The starting design is a nanobody directed at a secretion system C-terminal sorting domain-containing protein from Ignavibacteriota.

Target: MKFYLEQNYPNPFNPSTTIEYKIPDDSFVSLIVYDILGREVKTLVNQQQKPGSYKVLMDGGSLASGTYFYRINYGNKIISRKMLLIK

Starting nanobody: QVQLVESGGGLVQAGGSLRLSCAASGRTFSIAVMGWFRQAPGKEREFVAAIDWDSGYTYYADSVKGRFTISRDNAKNTVYLQMNSLKPEDTAVYYCAALSLQEESPSGGIKFYWGQGTQVTVSS

This is the structural model for those sequences.
């Protein structure tokens, strides 16, 4: 099993989307959403996690339409992806 | 890894127009958003406009809505800022910015790159 971060689905989304990722080993994981200015707007995951597949709901109800980024940290590895909220 | 070069700044009378350009080079495939910020003397750098590189979705600060238009040319890796109905309050150094996604790397995730800036001066 490899560490990876899937593209959110649906995309574009309104107002919710699902983010999937896989963790190959025990590690501390953070999954944070950023706006186009690089500001943190939501923390979706911030905890120790066991190996497995995870699905996380991203609720954009309080956010304005536009481009957002989600970044996962797994140990010292980072993956980021872009998502589009259209209300 | 991404280099940004602004051009098109200058001196213009109030009510006039000016078009800024910003050409990106280097690892441009990773660019997710490009845009413009500005900084007047003694003030904080402020957001002006941005464009999503893939979707073309645009964003504007309230102070420039209806007067400024951001656009891009994919073939030239270039973003433009058309500034109309200029006011003395628009006087600032305008900085091009690019937000890049580094999908794999300890340095990774989300990185901002900045140009050197171009002066825009609007006289009354």
């Amino acid at each position: 099993m490899k560490f990876y971060l899937e593209q959110n689905y649906p995309n574009p989304f309104n107002p919710s989307t699902t983010i999937e990722y896989k963790i190959p080993d025990d590690s501390f994981v953070s999954l944070i959403v950023y706006d186009i200015l690089g500001r943190e707007v939501k923390t979706l995951v911030n905890q120790q996690q066991k190996p497995g597949s995870y699905k996380v709901l991203m609720d954009g109800g309080s956010l304005a339409s536009g481009t957002y980024f989600y970044r996962i940290n797994y140990g010292n590895k980072i993956i980021s992806r872009k998502m589009l909220l259209i209300k | 890894q991404v280099q940004l070069v602004e051009s098109g700044g200058g001196l213009v009378q109030a009510g006039g127009s000016l078009r800024l350009s910003c050409a990106a080079s280097g690892r441009t495939f990773s660019i997710a958003v490009m845009g413009w910020f500005r900084q007047a003397p003694g003030k904080e750098r402020e957001f002006v406009a941005a464009i999503d590189w893939d979707s073309g979705y645009t964003y504007y600060a309230d102070s420039v809505k209806g007067r400024f238009t951001i656009s891009r040319d994919n073939a030239k890796n270039t973003v433009y800022l058309q500034m109309n109905s200029l006011k003395p309050e628009d006087t600032a150094v305008y900085y091009c910015a690019a937000l890049s996604l580094q999908e794999e790397s300890p340095s990774g995730g989300i990185k901002f790159y900045w140009g050197q800036g171009t002066q825009v001066t609007v006289s009354s």

The nanobody lies across the target's strands and adjoining loops. Its CDR2 residues D52 and D54 form salt bridges with target K82, while Y59 hydrogen-bonds to target T67. Its A32, L99, L101 and I110 surround target F69, and F37, F47 and F112 meet target L37. Numbering is sequential along each chain, not by antibody convention.

All structures and binding effects here are computed, and none has been tested experimentally. Each mutant is built on the current lead, initially the starting design, and its substitutions are kept only if it takes over. Residues belong to the binder unless marked as the target's.

## L101→F/E103→I

In CDR3, L101 touches target F69, R81 and K82, while E103 only grazes target residues 78–81. What's L101→F/E103→I likely to do to binding?

Prediction: Likely diminish it. F101 adds target S80, but I103 finds no lasting partner. Despite gains elsewhere, I110 loses target Y34 and F37 loses target L37, so the bulkier ring may disturb the surrounding fit.

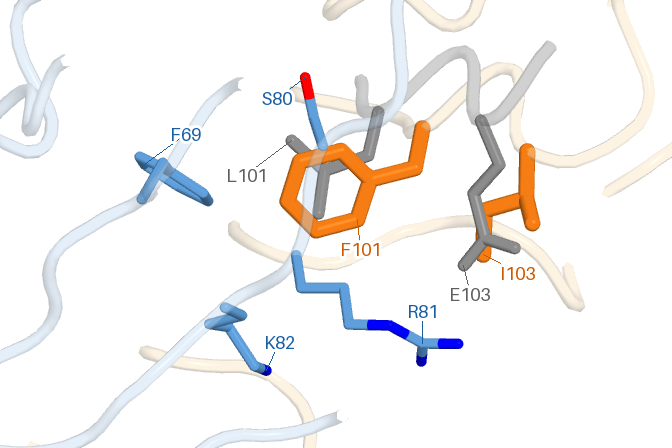
L101→F/E103→I near target F69, S80, R81 and K82, with old side chains gray, new ones orange and target residues blue. Only one of the repeated predictions is pictured each time, with dashes for its possible hydrogen bonds; the text counts only contacts that most of the models share.

## D54→Q/I110→D

D54 pairs with target K82, and I110 in CDR3 rests against target Y34 and F69. What happens to affinity when D54→Q/I110→D is introduced?

Prediction: Affinity falls. Q54 hydrogen-bonds to target K82 and D110 to target S80. These bonds probably cannot repay the loss of a salt bridge and hydrophobic cover for the target's aromatic rings.

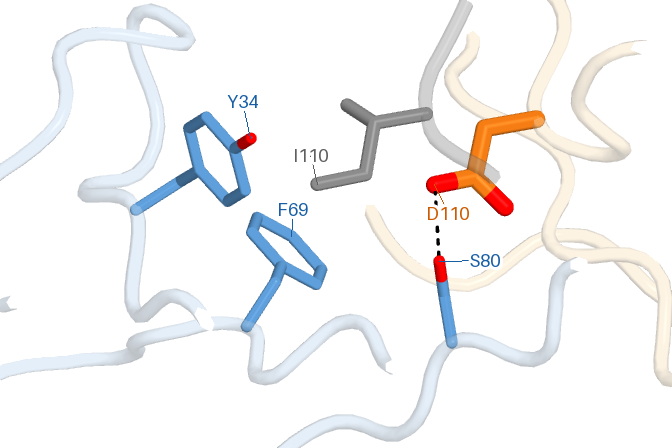
I110→D with target Y34, F69 and S80.

## Y57→F/L101→F

Y57 in CDR2 covers target S65, G66, L84 and I86, and L101 adjoins target F69, R81 and K82. Would Y57→F/L101→F bind less well than the current lead?

Prediction: Yes, less well. Both phenylalanines keep the old partners, but L99, I110 and F112 each lose one. I110 parts from target Y34 in both F101 mutants, hinting that this ring unsettles CDR3.

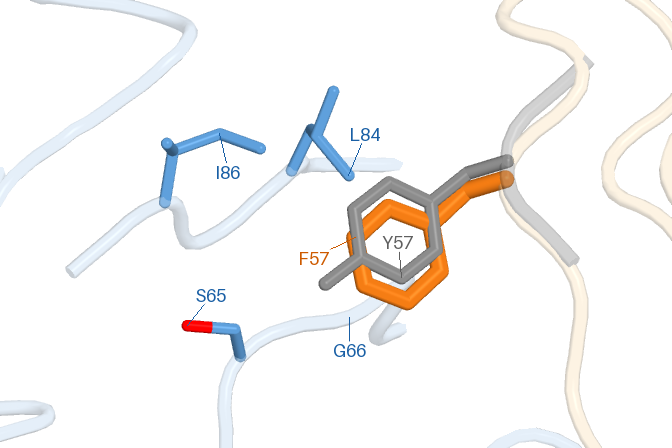
Y57→F with target S65, G66, L84 and I86.

## D54→G/I110→T

D54 supplies a charge beside target K82, and I110 a nonpolar surface for target Y34 and F69. Hypothetically, would D54→G/I110→T make binding worse or better?

Prediction: Worse. G54 scarcely reaches target K82, and T110 trades the aromatic contacts for a hydrogen bond to target R71. Either loss could be responsible, since these positions again change together.

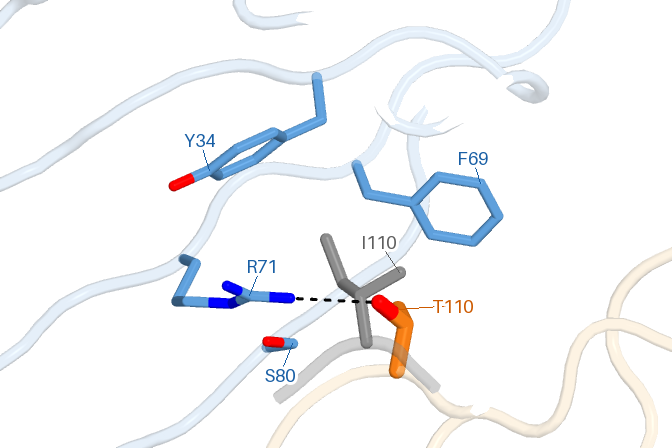
I110→T with target Y34, F69, R71 and S80.

## D52→F/Y57→V

D52 hydrogen-bonds to target T67 and pairs with target K82, while Y57 spans target S65, G66, L84 and I86. What's D52→F/Y57→V likely to do to binding?

Prediction: Likely diminish it greatly. No reliable binding arrangement emerges. Phenylalanine cannot reproduce the aspartate's polar bonds, and valine offers less surface than tyrosine, so CDR2 may lose its hold.

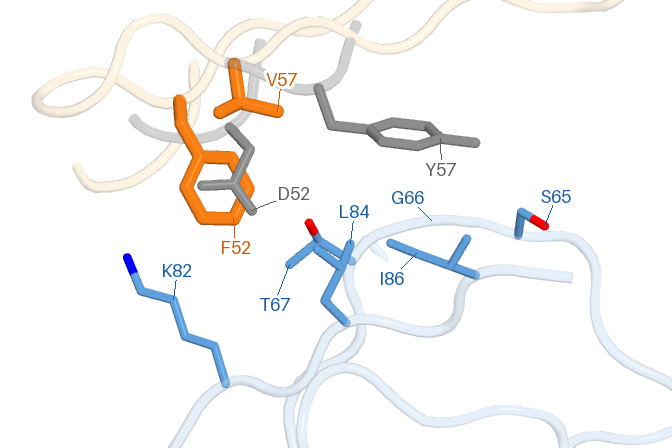
D52→F/Y57→V with target S65, G66, T67, K82, L84 and I86.

## D52→T/Y59→S

D52 links target T67 and K82. Y59 lies against target I36, G66 and T67, hydrogen-bonding to the threonine's backbone and side chain. What happens to affinity with D52→T/Y59→S?

Prediction: Affinity falls sharply. The model cannot place this mutant with confidence. Threonine lacks the charge and serine the reach of the old residues, which plausibly removes too much support around target T67 and K82.

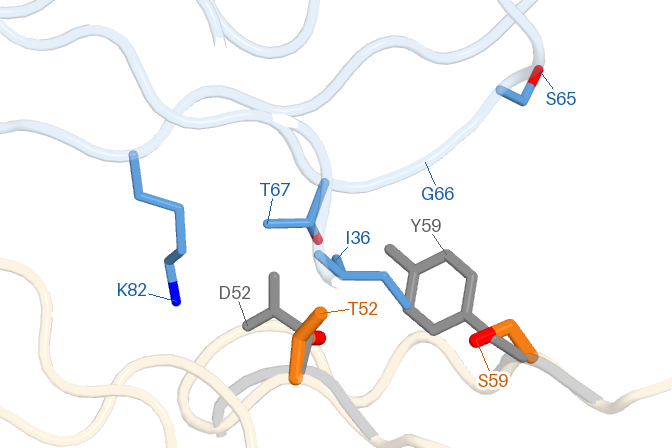
D52→T/Y59→S laid onto the earlier design's pose, with target I36, S65, G66, T67 and K82.

## Y59→V/K111→Y

Y59 engages target I36, G66 and T67, whereas K111 in CDR3 has no regular partner. Would Y59→V/K111→Y bind less well than the current lead?

Prediction: No, it would bind better, and it becomes the lead. V59 only brushes target S65 and G66, and Y111 makes no stable contact. Elsewhere, V33 reaches target T67 and the A32 backbone hydrogen-bonds to target K82. The substituted residues' own contacts do not explain the gain.

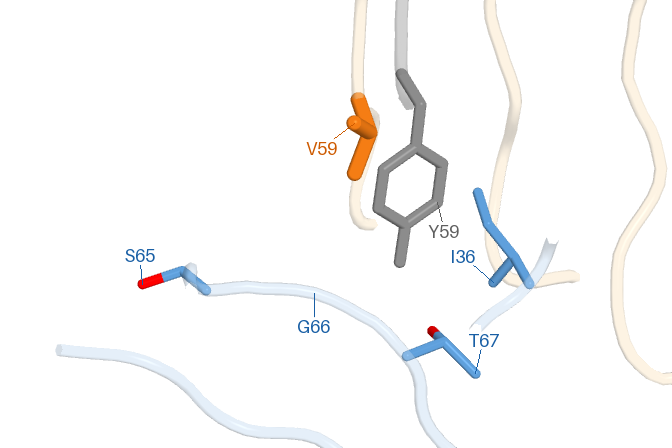
Y59→V with target I36, S65, G66 and T67.

## V33→I/F112→L

V33 in CDR1 touches target T67, and F112 in CDR3 covers target I36, L37 and G38. Hypothetically, would V33→I/F112→L make binding worse or better?

Prediction: Worse. I33 adds target I36 and F69, but L112 leaves the interface and A32 loses its hydrogen bond to target K82. Those losses seem to outweigh the added packing.

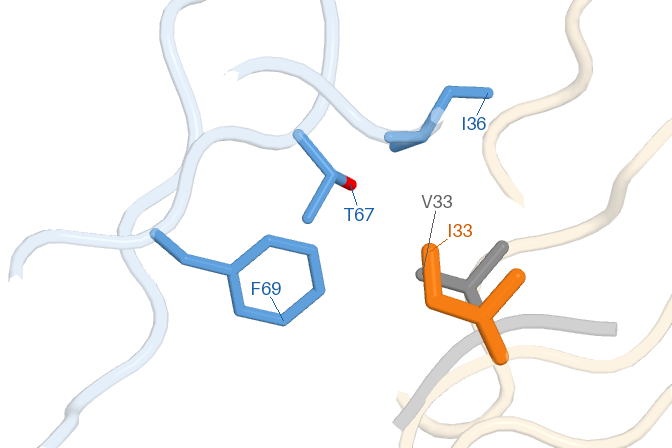
V33→I with target I36, T67 and F69.

## Y57→F/F112→H

Y57 sits against target S65, G66, L84 and I86, and F112 against the target's 36–38 loop. What's Y57→F/F112→H likely to do to binding?

Prediction: Likely diminish it. The binder shifts, F57 retains only target G66, and H112 has no steady partner. Because F57 previously kept all its contacts, the missing hydroxyl alone is an unlikely explanation for the movement.

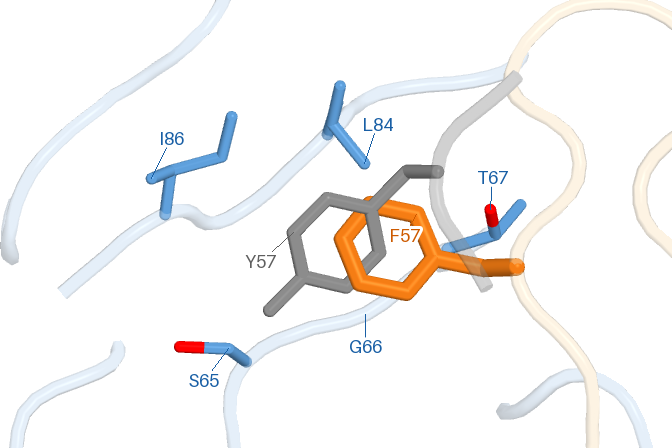
Y57→F with target S65, G66, T67, L84 and I86.

## L99→R/F112→H

L99 in CDR3 meets target I36 and F69, while F112 meets target I36, L37 and G38. What happens to affinity with L99→R/F112→H?

Prediction: Affinity falls. The binder again shifts, with R99 keeping only target F69 and H112 disengaged. A charge probably suits this hydrophobic patch poorly, although losing the F112 contacts may also matter.

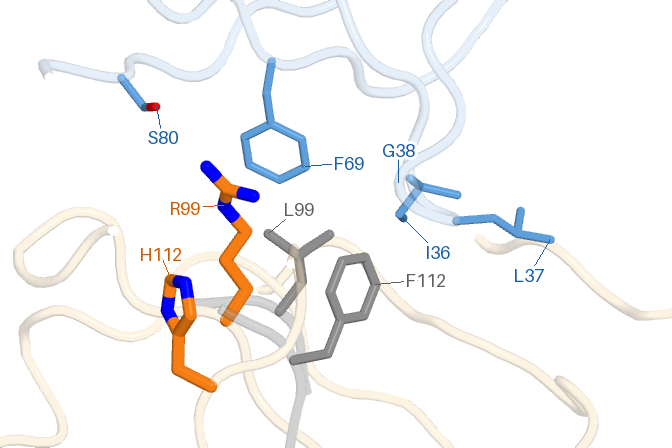
L99→R/F112→H with target I36, L37, G38, F69 and S80.

## D52→F/E103→Q

D52 bonds to target T67 and K82, while E103 just skims target R81. Would D52→F/E103→Q bind less well than the current lead?

Prediction: Yes, far less well. No dependable complex is modeled. Every mutant lacking D52 has fared this way, and here the accompanying change is mild and peripheral. This suggests that the aspartate anchors the interface.

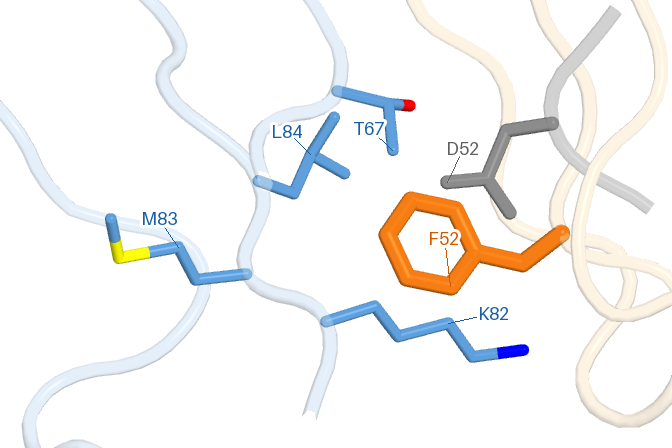
D52→F with target T67, K82, M83 and L84.

## V59→Y/L99→P

V59 lightly touches target S65 and G66, and L99 contacts target I36 and F69. Hypothetically, would V59→Y/L99→P make binding worse or better?

Prediction: Better, so this mutant takes the lead. Y59 regains its packing and hydrogen bonds around target T67, while P99 keeps target F69. Some neighboring contacts are exchanged, and the G108 backbone now bonds to target R71. Restored bonds and a proline-stiffened CDR3 could both contribute.

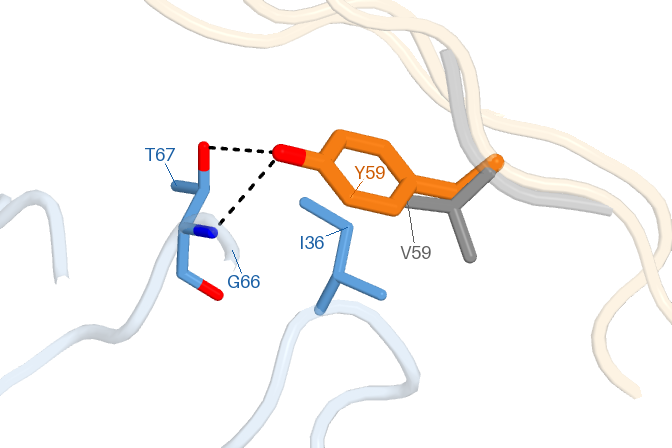
V59→Y with target I36, G66 and T67, the old binder laid onto the new pose.

## E103→P/Y111→K

E103 grazes target residues 77–79. Y111 now hydrogen-bonds to the backbone of target I36 and touches target G38. What's E103→P/Y111→K likely to do to binding?

Prediction: Likely diminish it. P103 remains marginal, K111 loses the tyrosine's contacts, and I110 leaves target F69 and R71. Y111 may help seat this end of CDR3, though the proline could also distort the loop.

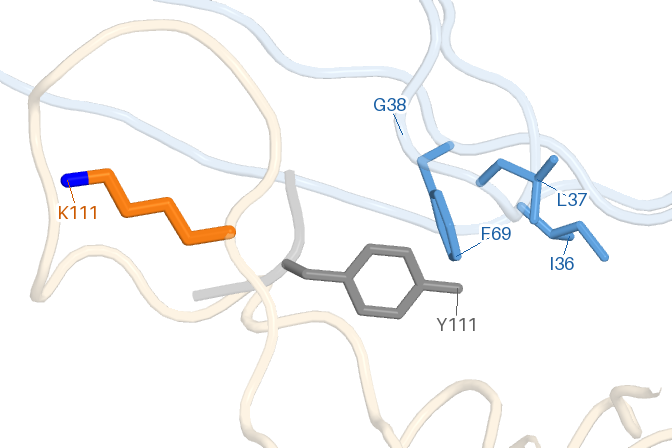
Y111→K with target I36, L37, G38 and F69.

## Y59→I/E104→R

Y59 holds target I36, G66 and T67, while E104 in CDR3 skims target residues 76–78. What happens to affinity with Y59→I/E104→R?

Prediction: Affinity falls. R104 hydrogen-bonds to target N73 and N76 and touches target I78, but I59 cannot bond to target T67. The binder shifts and I110 loses target F69, so gains at the edge apparently fail to offset central losses.

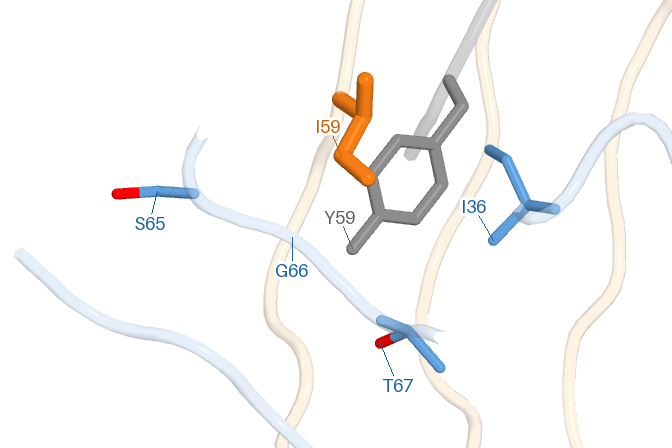
Y59→I with target I36, S65, G66 and T67.

## Q102→G/F112→H

Q102 in CDR3 hardly reaches target residues 78–80, and F112 no longer has a steady partner. Would Q102→G/F112→H bind less well than the current lead?

Prediction: No, it would bind better, making it the new lead. G102 forms a backbone-to-backbone hydrogen bond with target S80, perhaps because glycine lets the loop approach the strand. H112 stays disengaged, but unlike in the earlier histidine mutants, there are no phenylalanine contacts to lose.

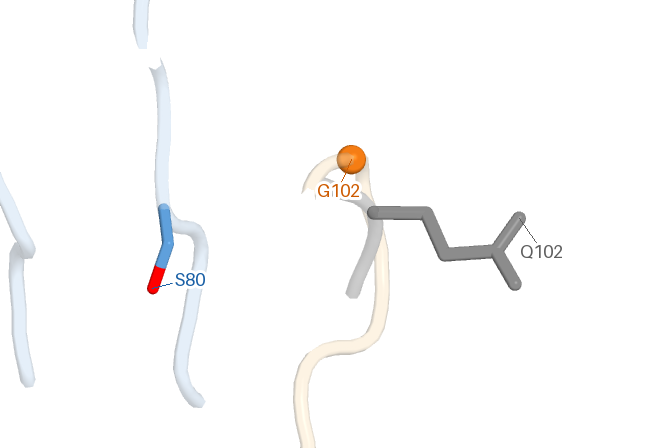
Q102→G with target S80.

## Y59→T/I110→L

Y59 engages target I36, G66 and T67, and I110 rests on target Y34, F69 and R71. Hypothetically, would Y59→T/I110→L make binding worse or better?

Prediction: Worse. T59 keeps only target I36. L110 keeps target F69 and adds G38, but loses Y34 and R71. Both the missing tyrosine bonds and the altered branching at 110 may count.

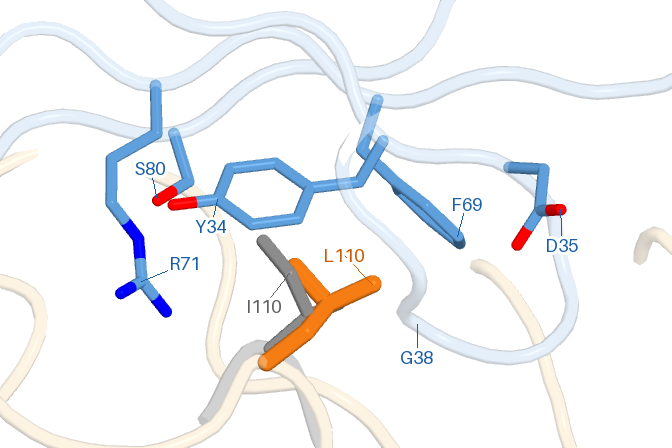
I110→L with target Y34, D35, G38, F69, R71 and S80.

## The resulting design

The best design carries L99→P/Q102→G/K111→Y/F112→H, with Y59 restored. It is predicted to bind far better than the start, through a confidently modeled interface.

Final nanobody: QVQLVESGGGLVQAGGSLRLSCAASGRTFSIAVMGWFRQAPGKEREFVAAIDWDSGYTYYADSVKGRFTISRDNAKNTVYLQMNSLKPEDTAVYYCAAPSLGEESPSGGIYHYWGQGTQVTVSS

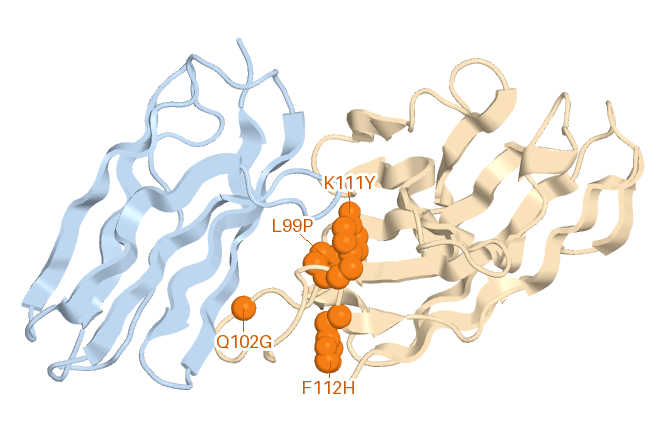
The final complex, with the target pale blue, the binder pale orange and side chains that differ from the start as orange spheres.

## What this target wants

The predictions favor acidic side chains facing target K82, above all D52, supported by D54. They favor nonpolar cover for target F69, supplied by V33, P99, L101 and I110, with F47 and A50 meeting target L37 and I36 and Y57 meeting target L84. Tyrosine suits position 59 by bonding to target T67, although one mutant improves without it.

They also favor a CDR3 that makes backbone bonds: G102 to target S80, S105 to target I78, and G108 and G109 to target R71. Y111 adds a bond to the backbone of target I36.

The predictions discourage removing D52, enlarging L101, putting a charge at 99 or a polar residue at 110, and replacing F112 while it still covers the target's loop. Because substitutions always come in pairs, each single-position preference remains an inference.